# Reading a minibinder's interface with glycine cleavage system protein H

The target is bacterial glycine cleavage system protein H.

Target sequence: MAKHESAWKTMLNFYKAERAEEKAPMMYQDVWLKTKSHQRLILGLTDSAKAELTTVTAIDWPSVGTELAAGDPLVTLHGATTKKVVTTPFSGTVTAVNADLNTNPSPITTNVQKDNWLVKLRAQ

Starting minibinder: NNRPLTEKEKISIMKQIQKLKKIKAYVAGRSNLSEKSLKELEEYMRKRKERLQKMAGKDAILQDLLQ

Backbone model:
């Protein structure tokens, strides 16, 4: 078996494979990030953060129009005896929150990752 | 004095960090690399990380991602 794949060819094969796949969203700690444009950001809950949750009974949301700084609370998830503060890695003005989860937060523990979007921001 | 990174710049750098992590995982999964090729890839990844550390500057989140 030949064992001489060059470093250059290894990198070419990596990029070929990456371009053939749809891109996963970027992730940091509890949130994933999708961009609709350079100014429009969607932040949601990662599956790894979801896996840490038990029952979620309420969510504290930012008001639309609120300006958040990186590191600020994005949402607070409330369970029966615990709470989890999810922070934003990006700054921006809140333009929307997830109305379905605002109405009924319990699906957050079972939703597929894309349905667990939380907040939309407009970046400056 | 360097100005703070814009959110666009932070997002761009985060994408590059994520790609570096994917490259590291890809290389770690290869079983057909010579010792020479592995060393070349390791040096390439080290240099890329150093460039990203400079671009990230004092941004705590980007530096945390680079650890």
């Amino acid at each position: 078996m030949a064992k001489h794949e060059s470093a250059w060819k290894t990198m070419l094969n990596f990029y070929k494979a990456e371009r053939a796949e749809e891109k996963a969203p970027m992730m940091y700690q509890d949130v994933w990030l999708k961009t609709k444009s350079h100014q429009r950001l969607i932040l949601g809950l990662t599956d790894s953060a979801k896996a840490e949750l038990t029952t979620v009974t309420a969510i504290d949301w930012p008001s639309v129009g609120t300006e958040l700084a990186a590191g600020d609370p994005l949402v607070t998830l409330h369970g029966a005896t615990t709470k989890k503060v999810v922070t934003t890695p990006f700054s921006g003005t809140v333009t929307a929150v997830n109305a379905d989860l605002n109405t009924n937060p319990s699906p957050i523990t079972t939703n597929v990752q894309k349905d667990n979007w939380l907040v939309k921001l407009r970046a400056q | 004095n360097n100005r703070p990174l814009t959110e666009k710049e932070k997002i761009s750098i985060m994408k590059q960090i994520q790609k570096l992590k994917k490259i590291k995982a890809y290389v770690a999964g290869r079983s057909n690399l010579s010792e020479k090729s592995l060393k070349e890839l390791e040096e390439y990844m080290r240099k890329r990380k150093e460039r990203l550390q400079k671009m990230a500057g004092k941004d705590a989140i980007l530096q945390d991602l680079l650890q």

All structures and outcomes here are computed rather than measured, so real binding may differ.

## The helix 2 and helix 3 contacts

Does swapping S37F and I61K into the binder improve recognition of the target? No, predicted recognition worsens sharply. In the starting design, our baseline, Ser37 hydrogen-bonds to the backbone of target Glu5, while Ile61 rests against target Tyr28 and Pro89. Phenylalanine lacks the hydroxyl for that bond, and lysine brings charge to a greasy patch. Either could hurt, but the mutant cannot be placed reliably on the target.

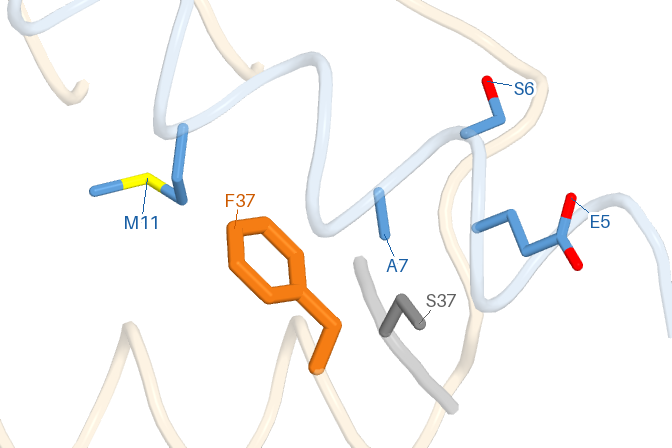
S37F beside target Glu5, Ser6 and Ala7, with the old side chain gray, the new one orange and target residues blue. Throughout, dashed lines are the polar contacts of just the one model drawn; the text goes by what most predictions agree on, which may be fewer bonds.

## Helix 1, the loop and their supporting contacts

In which direction do K10R and Q18N push binding? Nowhere; predicted binding stays put. The binder's Arg10 keeps lysine's hydrogen bond to the backbone of target Pro89 and adds contact with target Phe90. Its Asn18 touches target Met26, as glutamine does. With the chemistry so similar, little changes, and the baseline stands.

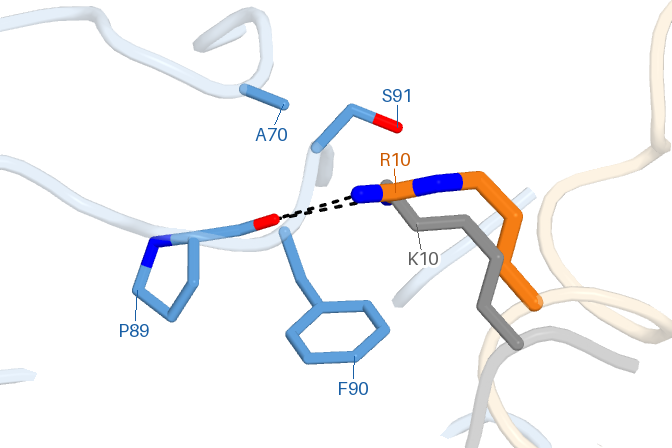
K10R near target Pro89, Phe90 and Ser91.

Does combining K19A with I61T sacrifice binding strength? Yes, predicted strength drops, and the mutant's position on the target is uncertain. Alanine cannot reproduce binder Lys19's salt bridge to target Glu18, and offers less surface to target Phe14 and Tyr15. Threonine at 61 is smaller and more polar than isoleucine, so both swaps are suspects.

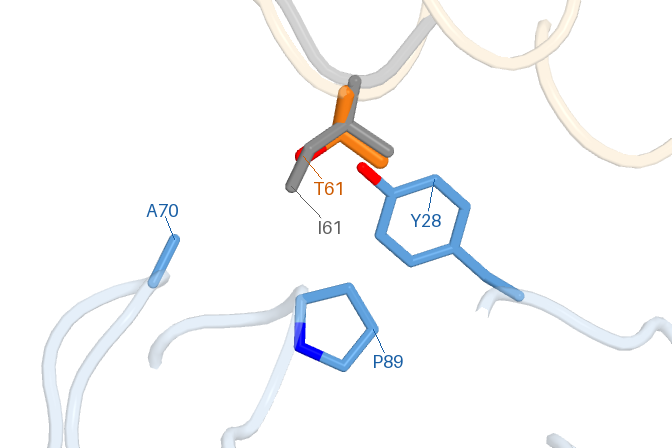
I61T beside target Tyr28, Ala70 and Pro89.

Is the mutant with N32E and I61D a gain or a loss for binding? Seemingly a large loss, with no dependable arrangement in the prediction. Binder Asn32 hydrogen-bonds to target Glu5, so a glutamate there may be repelled. Aspartate at 61 would meanwhile press a charge against the target's Tyr28 and Pro89 rings.

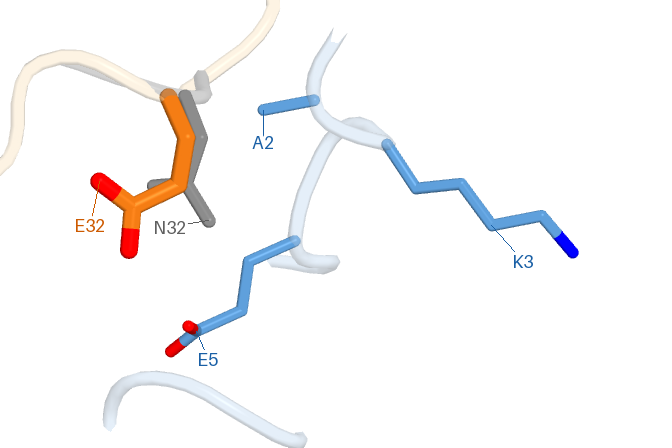
N32E near target Ala2, Lys3 and Glu5.

How does predicted affinity change with K22R and R48Q? It holds steady, and neither swap is kept. Binder Arg22 retains lysine's contact with target Phe14, reaches target Glu21 and forms a salt bridge with target Glu18. However, binder Lys19 loses its own bridge to that glutamate, and binder Gln48 gives up arginine's hydrogen bond to target Tyr15. The changes may cancel.

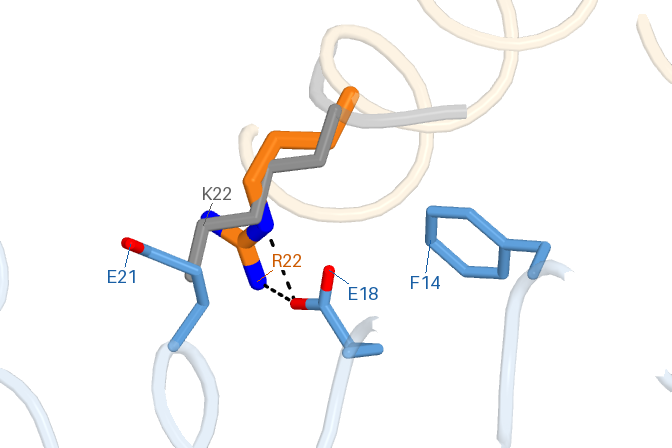
K22R beside target Phe14, Glu18 and Glu21.

## Around target Glu5 and Tyr28

Do S37E and I61F confer better recognition of the target? No, modelled recognition worsens, and the new contacts cannot be read with confidence. Glutamate replaces the hydroxyl that bonds to target Glu5 with a like charge. Phenylalanine keeps binder position 61 hydrophobic, but its broad ring may not fit where isoleucine does.

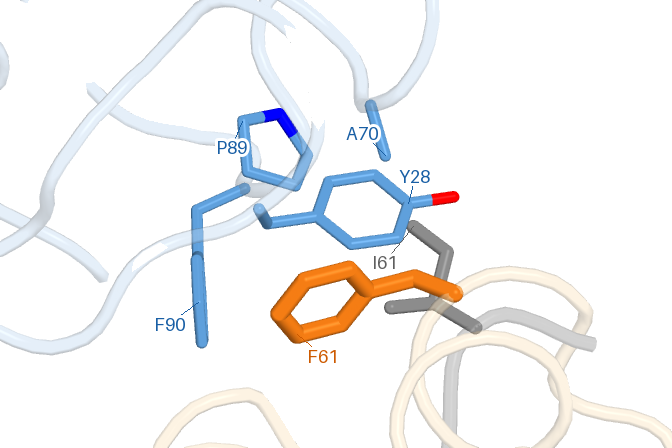
I61F among target Tyr28, Ala70, Pro89 and Phe90.

Which way do I61Y and L65V move binding? Steeply downward, in the prediction. The binder's Ile61 and Leu65 both lean on target Tyr28, and this mutant enlarges one while shortening the other. No trustworthy complex emerges, so a spoiled fit around that ring is only an inference.

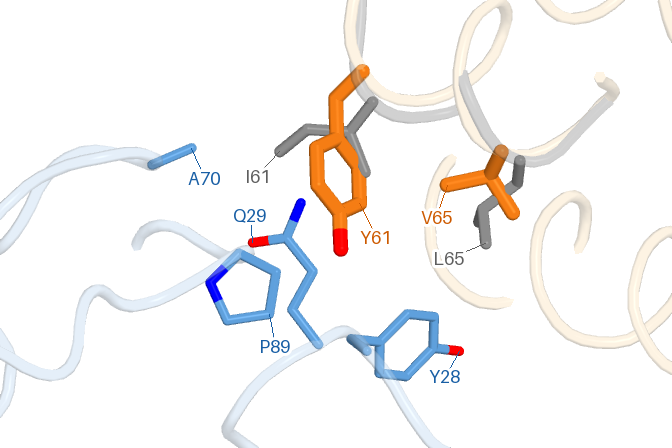
I61Y and L65V near target Tyr28, Gln29 and Pro89.

Do R30K and Y44F cost any binding strength? No, predicted strength is preserved, though the baseline stays unchanged. Binder Lys30 maintains arginine's salt bridge to target Glu5, and binder Phe44 lies against target Met11 just as tyrosine does. The positive charge and the ring appear sufficient for these jobs.

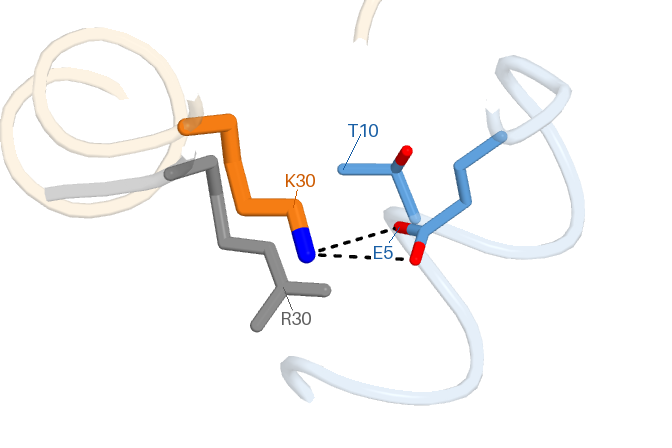
R30K beside target Glu5 and Thr10.

## The target's strands and helical face

Do M14Y and R48F add up to a gain or a loss? A predicted loss, with the binder's placement left unclear. Binder Met14 normally nestles against target Met26 and Phe90, where tyrosine's polar hydroxyl might be awkward. Phenylalanine at 48 cannot hydrogen-bond to target Tyr15, although that bond also disappears in the R48Q mutant with no net penalty. The cause remains open.

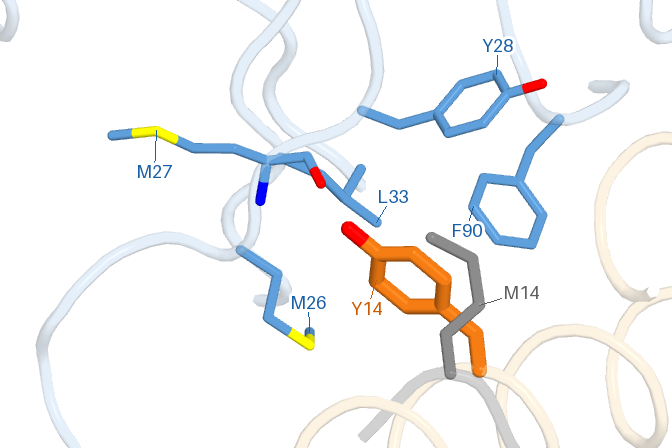
M14Y among target Met26, Tyr28, Leu33 and Phe90.

What happens to predicted affinity with Q18F and S37T? It rises, and this mutant becomes the baseline. Where glutamine touches target Met26, binder Phe18 spreads across both Met26 and Met27, a natural setting for a nonpolar ring. Binder Thr37 preserves the bond to target Glu5's backbone and, with its extra methyl group, also meets target Ala7. Either could contribute.

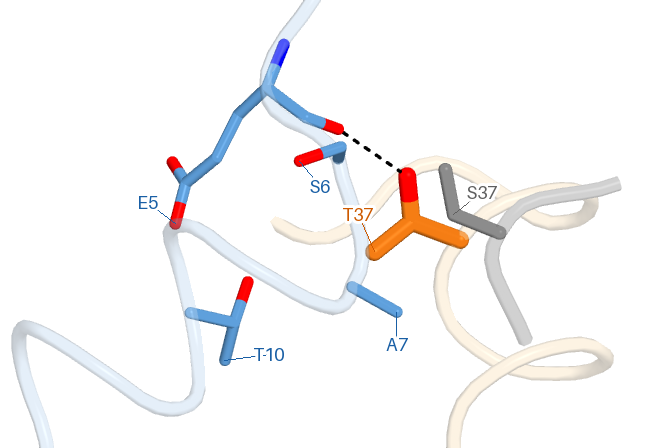
S37T beside target Glu5, Ser6 and Ala7.

Does K22R on its own improve recognition? Yes, predicted recognition improves, and the swap joins the baseline. Binder Lys22 already contacts target Phe14 and Glu18 in this background. Arginine keeps both, including the salt bridge, and extends to target Lys23, while binder Lys19 again loses its bridge. The broader side chain may fit this surface better. Its earlier neutral showing could reflect the accompanying R48Q or the different baseline.

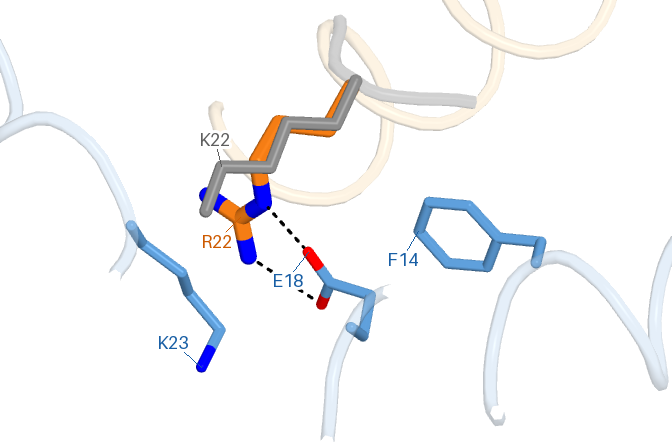
K22R near target Phe14, Glu18 and Lys23.

Where do T37S and L65A push binding? Nowhere much in the model, so the baseline holds. Binder Ser37 keeps the hydrogen bond to target Glu5 but sheds threonine's contacts with target Ser6 and Ala7. Binder Ala65 still reaches target Tyr28, suggesting that leucine's bulk is dispensable.

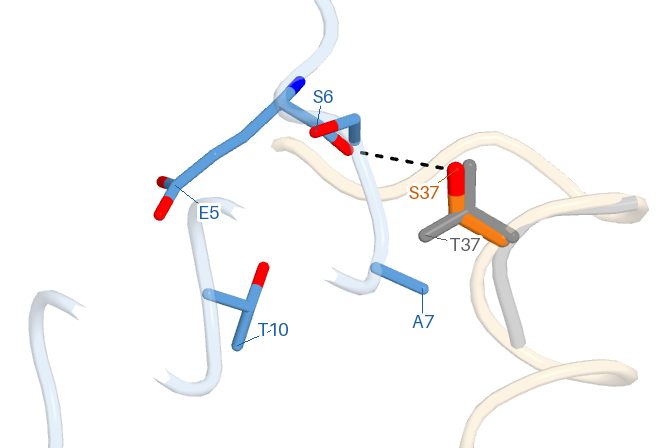
T37S near target Glu5, Ser6, Ala7 and Thr10.

Does T37S alone sacrifice strength? No, computed strength is preserved, and the baseline keeps Thr37. Again the bond to target Glu5 survives while the neighbouring packing goes. The hydroxyl therefore seems to matter more than the methyl, which points to Q18F as the likelier source of the gain it shares with S37T.

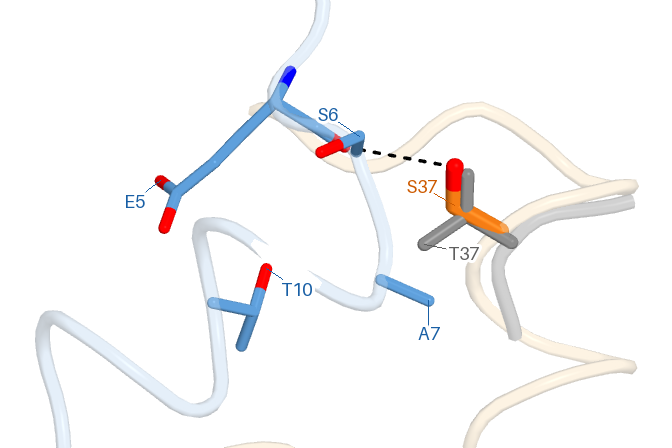
The single swap T37S beside target Glu5, Ser6 and Ala7.

Is K19V with R22N a gain or a loss for binding? A heavy predicted loss. In the baseline, binder Lys19 and Arg22 both lie against target Phe14, and Arg22 pairs with target Glu18. In the mutant, Val19 instead sits among target Glu18, Glu21 and Glu22, while Asn22 hydrogen-bonds to target Glu21. Helix 1 appears to slide, plausibly because short, neutral side chains can neither cover the ring nor complement the acids.

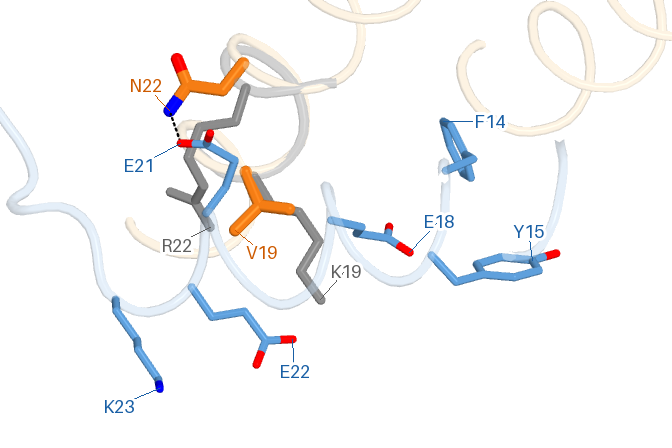
R22N and K19V near target Phe14, Glu18, Glu21 and Glu22.

## Around the target's Phe90 loop

How does predicted affinity respond to M14F and D64E? It stays level, and neither swap carries forward. Binder Phe14 takes over methionine's contacts with target Met26, Leu33 and Phe90, and binder Glu64 keeps aspartate's hydrogen bond to target Tyr28. A ring apparently fits at binder position 14, so the earlier M14Y mutant more likely suffers from its hydroxyl or from R48F.

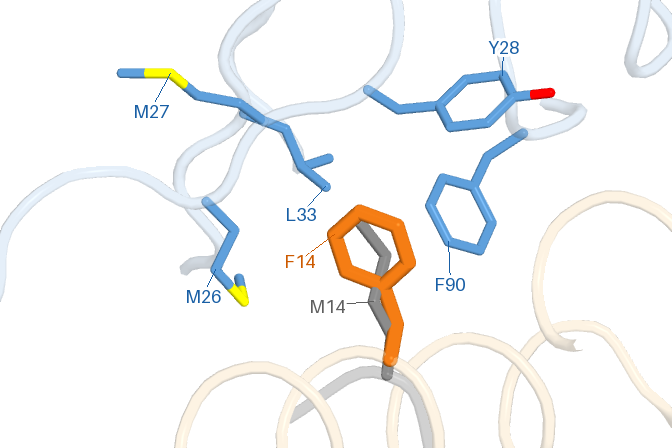
M14F among target Met26, Leu33 and Phe90.

Does pairing K10R with L65A confer improved recognition? Yes, modelled recognition improves, and both swaps enter the baseline. Like the lysine it replaces, binder Arg10 bonds to target Pro89's backbone and touches target Phe90, while binder Ala65 stays against target Tyr28. Elsewhere, binder Glu7 gains contact with target Phe90 and binder Met14 loses target Leu33. These small shifts do not clearly explain the gain, especially as each swap also appears in a neutral pair.

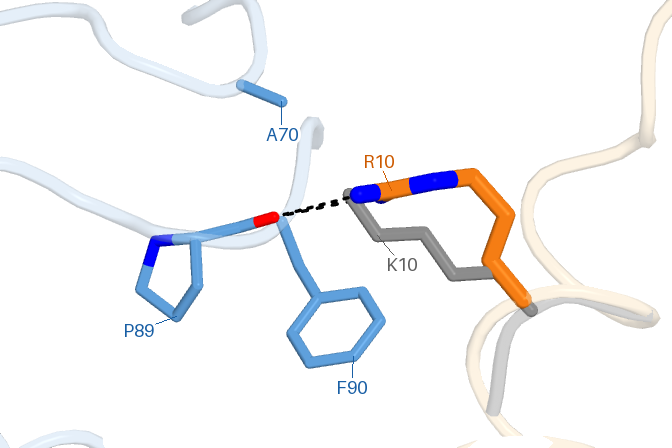
K10R beside target Ala70, Pro89 and Phe90.

In which direction do E7N and R30G push binding? Far downward, according to the prediction. Binder Asn7 keeps glutamate's hydrogen bonding to target Ser91 but no longer nestles against target Phe90 and Ser91. Binder Gly30 loses the salt bridge to target Glu5 and may loosen its own loop. With contacts lost at separate sites, neither swap can take sole blame.

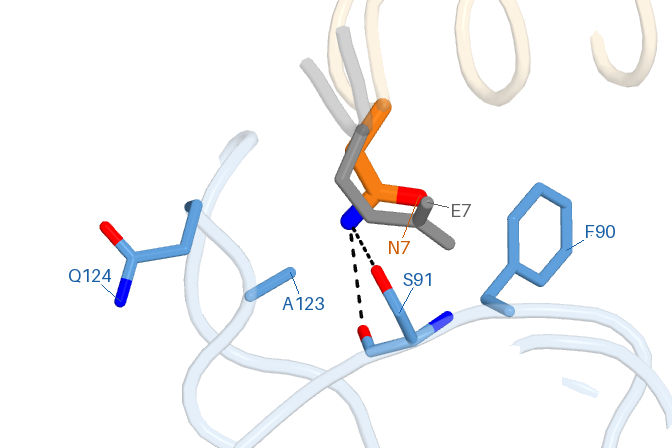
E7N near target Phe90, Ser91 and Ala123.

## The whole interface

The best design carries K10R, Q18F, K22R, S37T and L65A, and is predicted to bind far better than the start.

Its sequence: NNRPLTEKERISIMKQIFKLKRIKAYVAGRSNLSEKTLKELEEYMRKRKERLQKMAGKDAILQDALQ

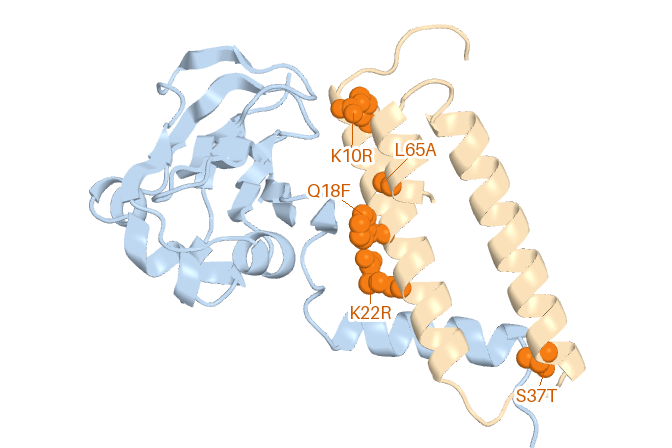
The whole complex, with the target pale blue, the binder pale orange and side chains that differ from the start as orange spheres.

The predictions favor a binder whose first helix lays nonpolar side chains across the target's strands and nearby loop. Binder Ile11, Met14 and Phe18 together cover target Leu41, Phe90, Met26 and Met27, and phenylalanine is also tolerated at 14. Alongside them, binder Glu7 and Arg10 hydrogen-bond to target Ser91 and Pro89.

Against the target's helix, the models prefer long, positive side chains at binder positions 19 and 22, especially arginine at 22, to cover target Phe14 and pair with target Glu18. Binder Ile23, Tyr26, Leu41 and Tyr44 supply the surrounding packing. Target Glu5 is well served by arginine or lysine at binder position 30 and a small hydroxyl residue at 37.

At target Tyr28, the predictions favor keeping binder Ile61, with either acidic residue at 64 and as little as alanine at 65. Every mutant replacing Ile61 fares worse, though each carries a second swap. With the same caveat, the predictions argue against bulk or acid at 37, acid at 32, short neutral residues at 19 and 22, and trimming positions 7 and 30 together.